# Reading the interface between a minibinder and an Alistipes YbjN domain protein

The target is a YbjN domain-containing protein from Alistipes, possibly a single domain of it: MKKLTFTLLFLLGAIGTLSAQSTVKSDIFAFLGVEGYVPSYDQDGDISVKIQGISYYVIVQDLSSENSSYVEMKASFSTDTPLAKLLAISNDFNRNKYLCKCSAYSDDEQNIFTVSMEFISDNSANTLFQMRHALRLLPGWIDEFTARLD

The starting design is a 63-residue minibinder: GEVDVAIFSTEMLYMLYFGLHRLKRMLLASGDDSPAARALLAEIDEGLRNIEEELAERKAAAQ

Folding the sequences together gives this model.
Amino acid sequence: MKKLTFTLLFLLGAIGTLSAQSTVKSDIFAFLGVEGYVPSYDQDGDISVKIQGISYYVIVQDLSSENSSYVEMKASFSTDTPLAKLLAISNDFNRNKYLCKCSAYSDDEQNIFTVSMEFISDNSANTLFQMRHALRLLPGWIDEFTARLD
Amino acid sequence: GEVDVAIFSTEMLYMLYFGLHRLKRMLLASGDDSPAARALLAEIDEGLRNIEEELAERKAAAQ
């Protein structure tokens, strides 16, 4: 049957006094894995994962002055759509959608737009809560942004 | 002793899962390859699998 030993429960209690800030990135990695995805760490230590055809990066930055971590889960896309239009759509999303962050720029004769969700966390329970929302919300934002590209 | 993972709430299962991964990272970083360390690592890995199975079972039941 599916069991945990008292030894593991004791050890988990003991390590619960360690700083939660250093575990936000690893908690996200573990969460993505247990949800059935295949995350990896890239060269910069950021998390990379493909979910239902969309490539995401998860960036985690320690906020030592705040004893917490900043997190951004984002997807970026190249397109022939003019930059001015991407900026207009981005501004509309930023003004009208909760938690959504969009931006756009030009790179090597391509225009790029990014759809993301940001949060701050200092504990595993909040990290779990926020990541579940990110996975639920990002696909819809991406679909809507893409639909406006004409 | 042992405890059935089914008694924990789903949120608690995630917290235990994250904790086991932290414990595993600490053990691997220690460089300890003694028989006791290898036995503990196997125990952690079995715990991770058991929680994964329980979470997957709950997800299927909610469909």

The site has three parts. Target K2 to F6 pair with the binder's opening strand through backbone hydrogen bonds. Target L8, L11, L12 and I15 form a hydrophobic helix face that meets both binder helices. Target T23 to E35, together with S124, A125 and L128, offer a mixed polar and nonpolar surface, mostly to the binder's first helix.

All structures and binding outcomes here are computer predictions, not measurements. Each variant carries replacements in the binder and is compared with the reference, meaning the best design so far.

## 1. M15Q

Is M15Q predicted to weaken the interaction with the target?

Result: Yes, it weakens it greatly. In the binder's first helix, M15 rests against target S124, A125 and L128. With glutamine, no reliable binding pose emerges. A polar amide probably suits this largely nonpolar patch poorly.

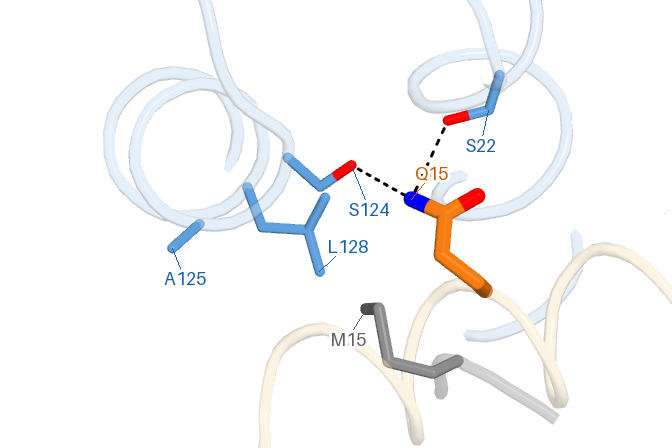
M15Q near target S124, A125 and L128, with the old side chain gray, the new one orange and target residues blue. Here and below, any dashes link polar atoms that lie close in one sampled model; the description keeps to bonds found in a majority of the models.

## 2. Y17I and I44M

Should the variant with Y17I and I44M be expected to bind worse than the reference?

Result: Yes, far worse. Binder Y17, in the first helix, covers target A30 and V34, while binder I44, in the second, only grazes target L8. The variant cannot be placed confidently. Losing the broad tyrosine ring is a plausible cause, but the two replacements are not separated.

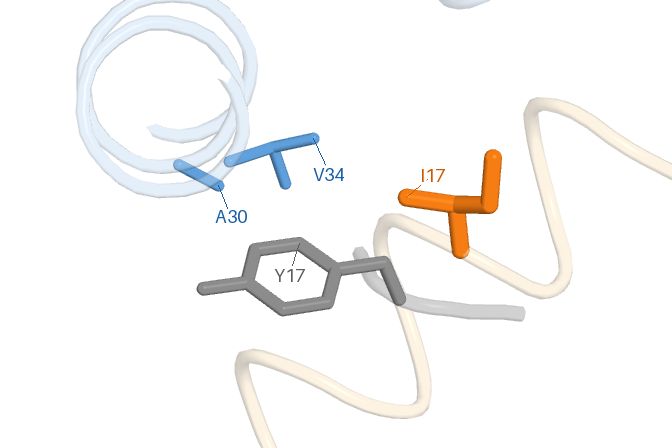
Y17I beside target A30 and V34.

## 3. M15L and K59R

Which prediction fits the variant with M15L and K59R: better, worse or a tie?

Result: Better, and it becomes the reference. Binder L15 stays nonpolar and keeps target S124 and A125, though it loses L128. In the second helix, binder R59 retains lysine's salt bridge with target E35, lies against that residue and adds a hydrogen bond to the backbone of target V34. Arginine's broad guanidinium group may help, but the gain belongs to the pair.

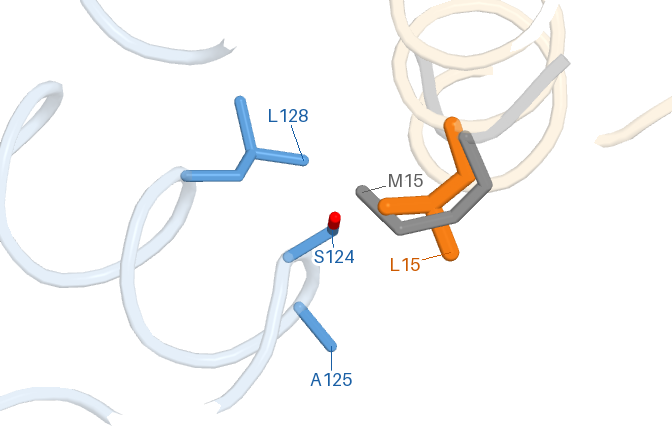
M15L beside target S124, A125 and L128.

## 4. N50F

Does N50F reduce predicted binding?

Result: No, binding holds, and the reference stays. In the binder's second helix, N50 touches target K2 and hydrogen-bonds to the backbone of K3. Phenylalanine gives up that bond but lies against both lysines, which may compensate.

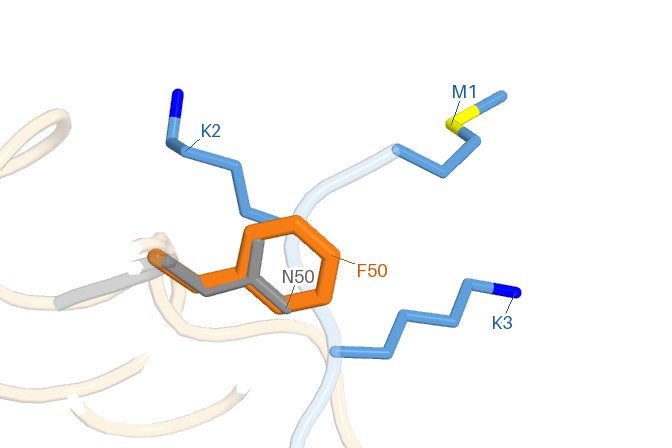
N50F beside target M1, K2 and K3.

## 5. F18W

Would discarding F18W mean missing a better predicted binder?

Result: No, binding declines steeply. Binder F18, in the first helix, nestles among target D27, A30, F31 and L128. With tryptophan, no dependable pose is found, suggesting that the larger double ring does not fit.

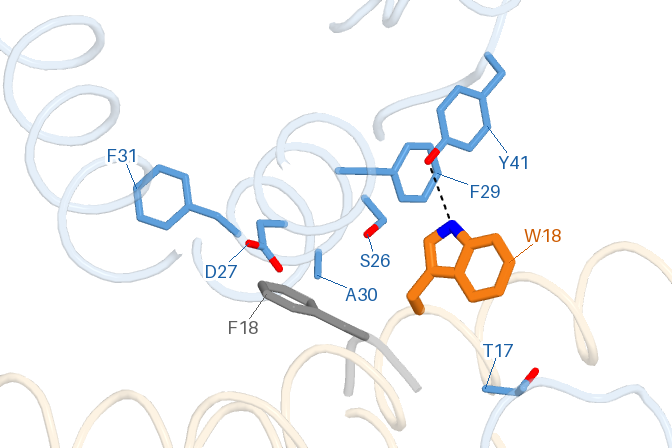
F18W with target D27, A30 and F31 among the surrounding residues.

## 6. E11L and Y17L

Are E11L and Y17L together predicted to weaken the interaction?

Result: Yes, severely. Binder E11, in the first helix, only brushes target L128, whereas binder Y17 lies over target A30 and V34. The variant has no trustworthy pose. Both variants that swap this tyrosine for an aliphatic residue fare badly, hinting that the ring matters, though each carries a second replacement.

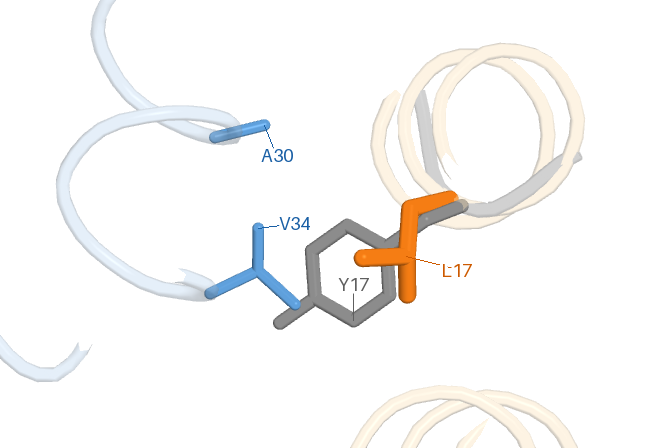
Y17L beside target A30 and V34, with the variant laid onto the earlier design's pose.

## 7. L15P

Should L15P be expected to bind worse than the reference?

Result: Yes, much worse. Binder L15 touches target S124 and A125, but proline makes no consistent contact. Binder F18 trades target L128 for S124, and binder R22 loses its hydrogen bond to S124, although binder Y14 gains one to target R132. Proline lacks a backbone NH and probably distorts the first helix.

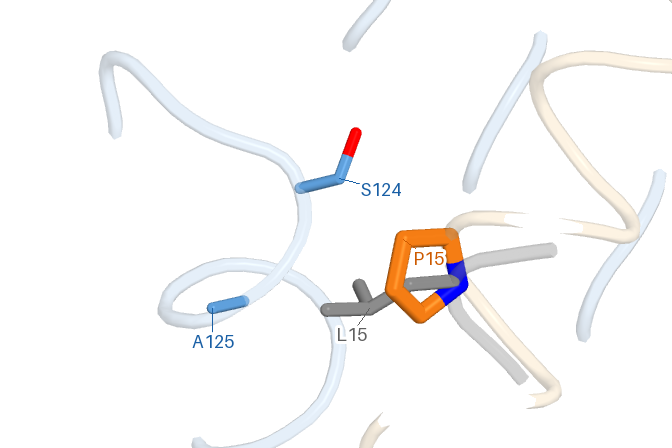
L15P beside target S124 and A125.

## 8. R22Q and R59Y

Is the variant with R22Q and R59Y predicted to be better, worse or tied?

Result: Worse, by a wide margin. Binder R22, in the first helix, touches target T23, forms a salt bridge with D27 and hydrogen-bonds to S124. Binder R59 engages target E35 and the V34 backbone. Both positive charges disappear and the pose becomes uncertain, so neither replacement can be blamed alone.

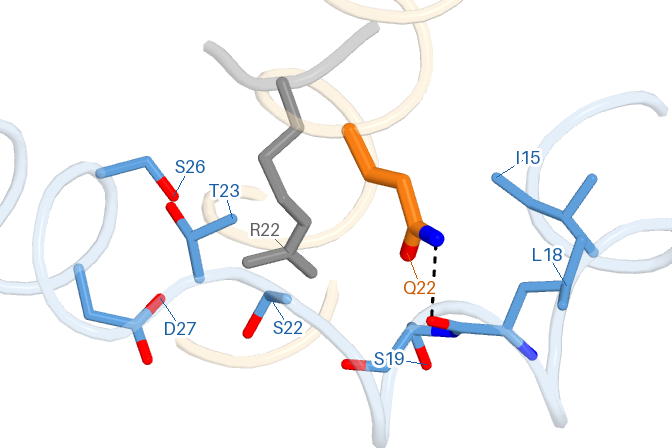
R22Q near target S22, T23, S26 and D27.

## 9. L23S and R25F

Do L23S and R25F reduce predicted binding?

Result: Yes, sharply. Both sit in the binder's first helix. L23 fits against target L11 and I15, which the small, polar serine hardly reaches. R25 hydrogen-bonds to target S26, whereas phenylalanine finds no stable partner. Binder L40 also loses target L11, while binder E43 picks up target T7. Poorer hydrophobic packing is a likely contributor, though it is not isolated.

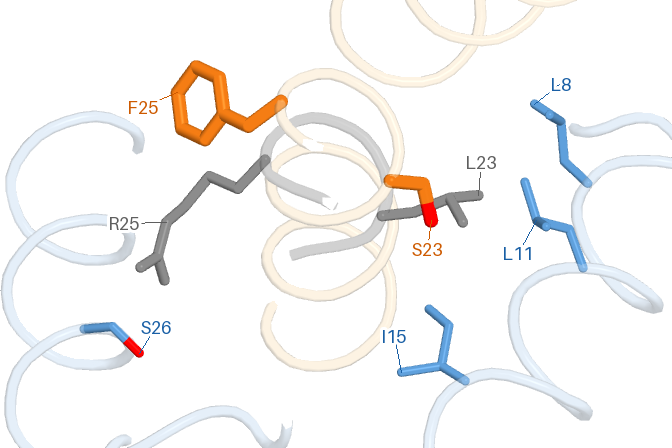
L23S and R25F with target L8, L11, I15 and S26.

## 10. E2D and N50I

Would discarding the variant with E2D and N50I mean missing a better predicted binder?

Result: No, it binds about the same, so the reference stands. On the binder's strand, the shorter D2 keeps target K3 but loses T5. Binder I50 keeps target K2 but loses the hydrogen bond to the K3 backbone, and binder L16 gains contact with target L12. That hydrogen bond again looks dispensable.

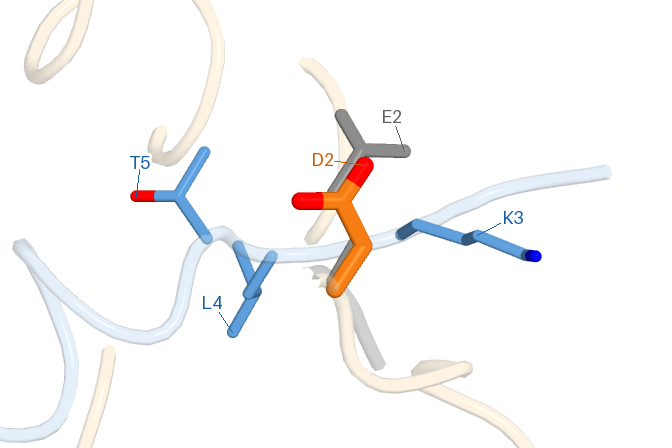
E2D beside target K3, L4 and T5.

## 11. E53Q

Is E53Q predicted to weaken the interaction?

Result: No, it is essentially unaffected, and the replacement is not kept. In the reference, binder E53 of the second helix only skims target K2, and glutamine sits closer against it. The charge may matter little because binder E54 and E57 supply the salt bridges to that lysine.

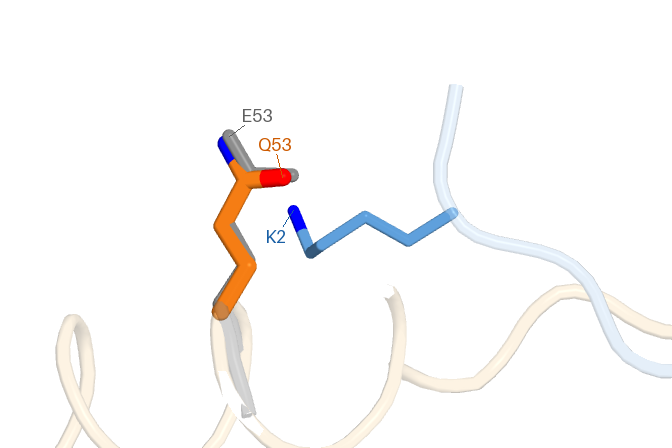
E53Q beside target K2.

## 12. R22L

Should R22L be expected to bind worse than the reference?

Result: Yes, far worse. Binder R22's contacts with target T23, D27 and S124 give way to leucine resting against target S22. Binder M26 loses target I15, while binder F18 gains S124. A purely nonpolar side chain may suit this polar patch poorly, but the contacts do not establish which loss matters.

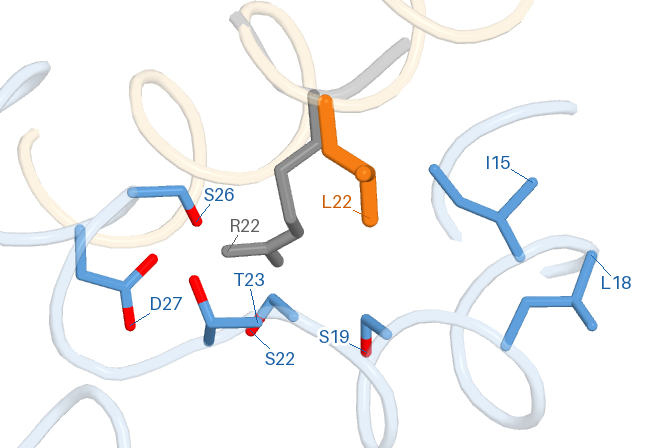
R22L near target S22, T23, S26 and D27.

## 13. E52K

Which prediction fits E52K: better, worse or a tie?

Result: Better by a large margin, and it becomes the reference. In the binder's second helix, E52 leans on target V34. Lysine keeps that contact and adds a hydrogen bond to the backbone of target G33, while binder H21 gains target S26. Backbone carbonyls at the end of a helix, with acidic target E35 nearby, plausibly favor a positive hydrogen-bond donor over a carboxylate.

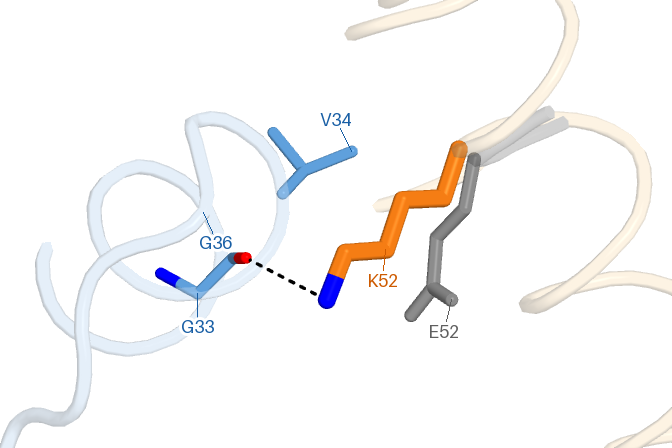
E52K beside target G33, V34 and G36.

## 14. R22E

Does R22E reduce predicted binding?

Result: No, binding holds, and the reference is unchanged. Binder R22's contact with target T23 and salt bridge with D27 are replaced by glutamate touching target S22 and hydrogen-bonding to S26. Binder H21 and R25 lose target S26, and binder M26 loses target I15. The salt bridge therefore seems optional here. Glutamate's hydrogen bond may explain why it fares better than leucine, but leucine was tried without K52.

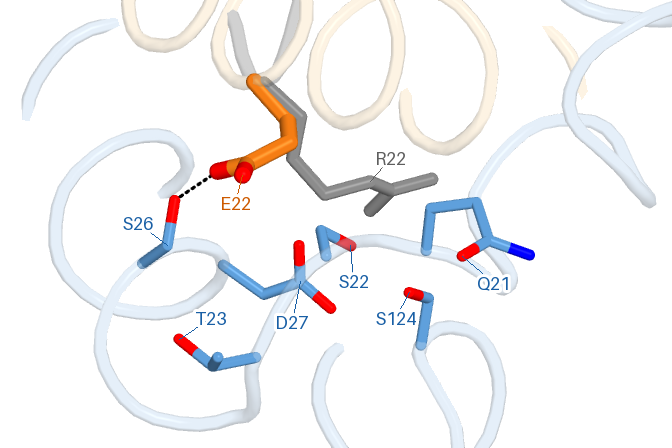
R22E near target S22, T23, S26 and D27.

## 15. E2V and R22Y

Would discarding the variant with E2V and R22Y mean missing a better predicted binder?

Result: No, it roughly matches the reference, which stays. Binder V2 still lies against target K3 and T5 but loses glutamate's salt bridge with K3. Binder Y22 gives up the D27 salt bridge and only grazes target S22, T23 and S26, and binder M26 loses target I15. The contacts do not explain why these losses cost so little.

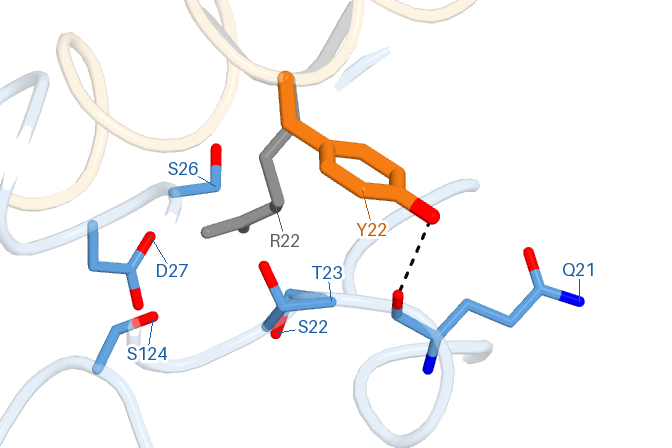
R22Y near target S22, T23, S26 and D27.

## 16. E43R and E57D

Are E43R and E57D together predicted to weaken the interaction?

Result: No, it is about the same, and neither is carried forward. In the binder's second helix, E43 hydrogen-bonds to target T5 and touches T5 and L8, both of which arginine merely brushes. Binder D57, though shorter than glutamate, preserves the salt bridge with target K2. The bond to T5 appears to contribute little.

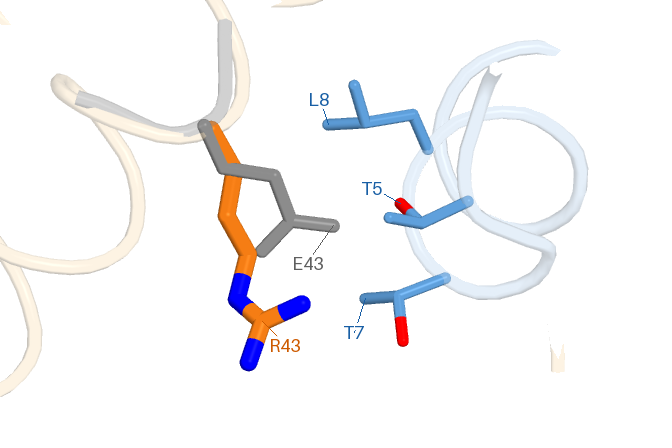
E43R beside target T5, T7 and L8.

## 17. L23M

Should L23M be expected to bind worse than the reference?

Result: No, about the same, so leucine stays. Binder M23 keeps leucine's contacts with target L11 and I15 and also reaches L12, while binder D4 loses target M1. Either sizeable nonpolar side chain seems to suit this helix face.

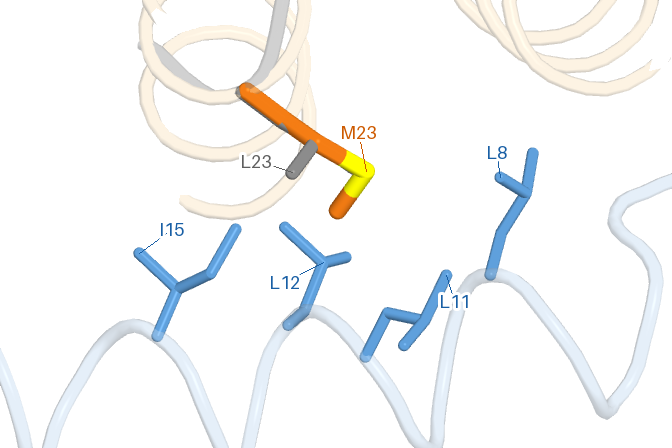
L23M beside target L8, L11, L12 and I15.

## 18. E2Q and F18W

Is the variant with E2Q and F18W predicted to be better, worse or tied?

Result: Much worse. Binder E2 touches target T5 and forms a salt bridge with K3, and binder F18 sits among target D27, A30, F31 and L128. The variant yields no credible pose. Tryptophan is the likelier cause, since it had the same effect alone, whereas variants with D2 or V2 held steady.

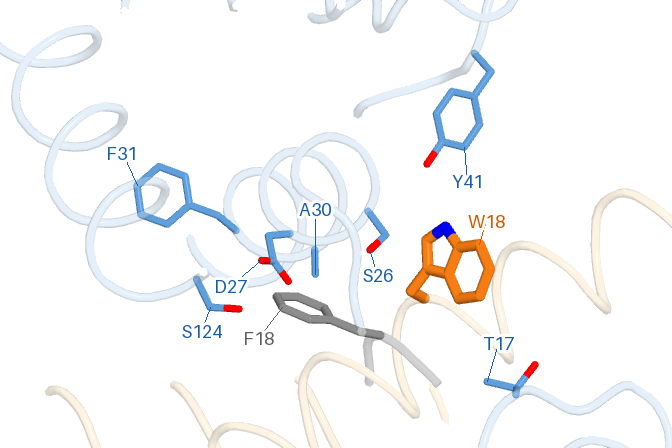
F18W with target D27, A30, F31 and S124 among the surrounding residues.

## 19. L20P and E57Y

Do L20P and E57Y reduce predicted binding?

Result: Yes, greatly. In the first helix, binder P20 still touches target L8 and L12, as leucine does. Binder Y57 loses the salt bridge with target K2 and finds no lasting contact. Binder H21 and R25 lose target S26 and binder M26 loses target I15, although binder L16 gains target L12 and binder F18 gains S124. These shifts suggest that proline disturbs the helix, but the lost charge may also contribute.

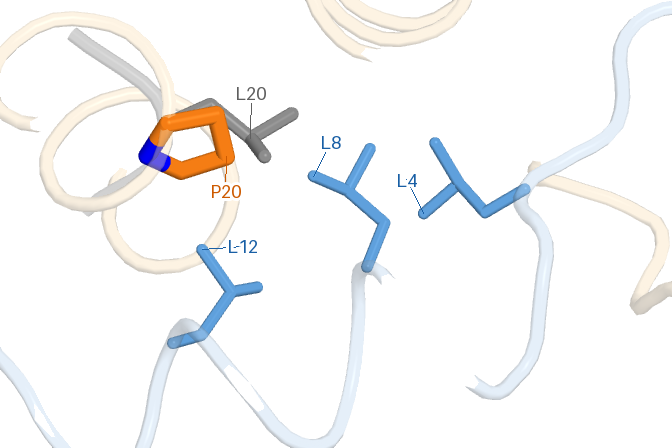
L20P beside target L4, L8 and L12.

## The overall best design

Variant 13 carries M15L, K59R and E52K and is predicted to bind far better than the start, with a confidently modelled interface: GEVDVAIFSTEMLYLLYFGLHRLKRMLLASGDDSPAARALLAEIDEGLRNIKEELAERRAAAQ

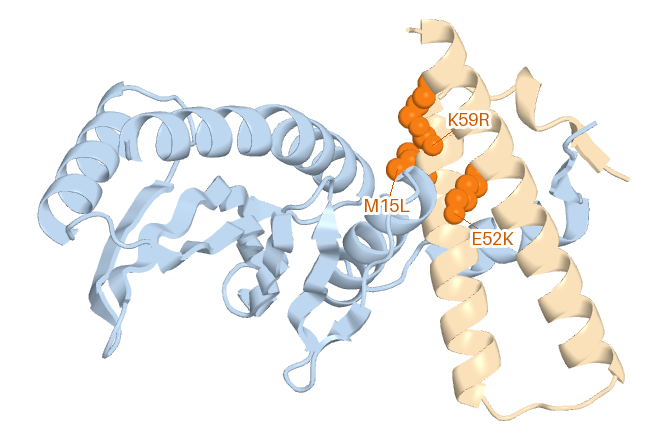
The whole final complex, with the target pale blue, the binder pale orange and the side chains that differ from the start as orange spheres.

## What this target wants from a binder

The predictions favor positive hydrogen-bond donors facing target G33 to E35. Binder K52 gives the clearest gain, and R59 belongs to an improved pair with L15.

Along the binder's first helix, they favor phenylalanine at 18, a nonpolar residue such as leucine at 15, leucine or methionine at 23, and probably tyrosine at 17 and leucine at 20. Binder Y14, the backbone pairing of binder G1, V3 and V5, and the salt bridge from binder E54 to target K2 also feature in the modelled interface, but go untested. Either acid serves at binder position 57.

Binder positions 2, 43, 50 and 53 tolerate the changes seen in tied variants. Position 22 accepts arginine or, with K52 present, glutamate or tyrosine. The predictions disfavor leucine at 22 (tried only without K52), tryptophan at 18, glutamine at 15 and proline within the first helix.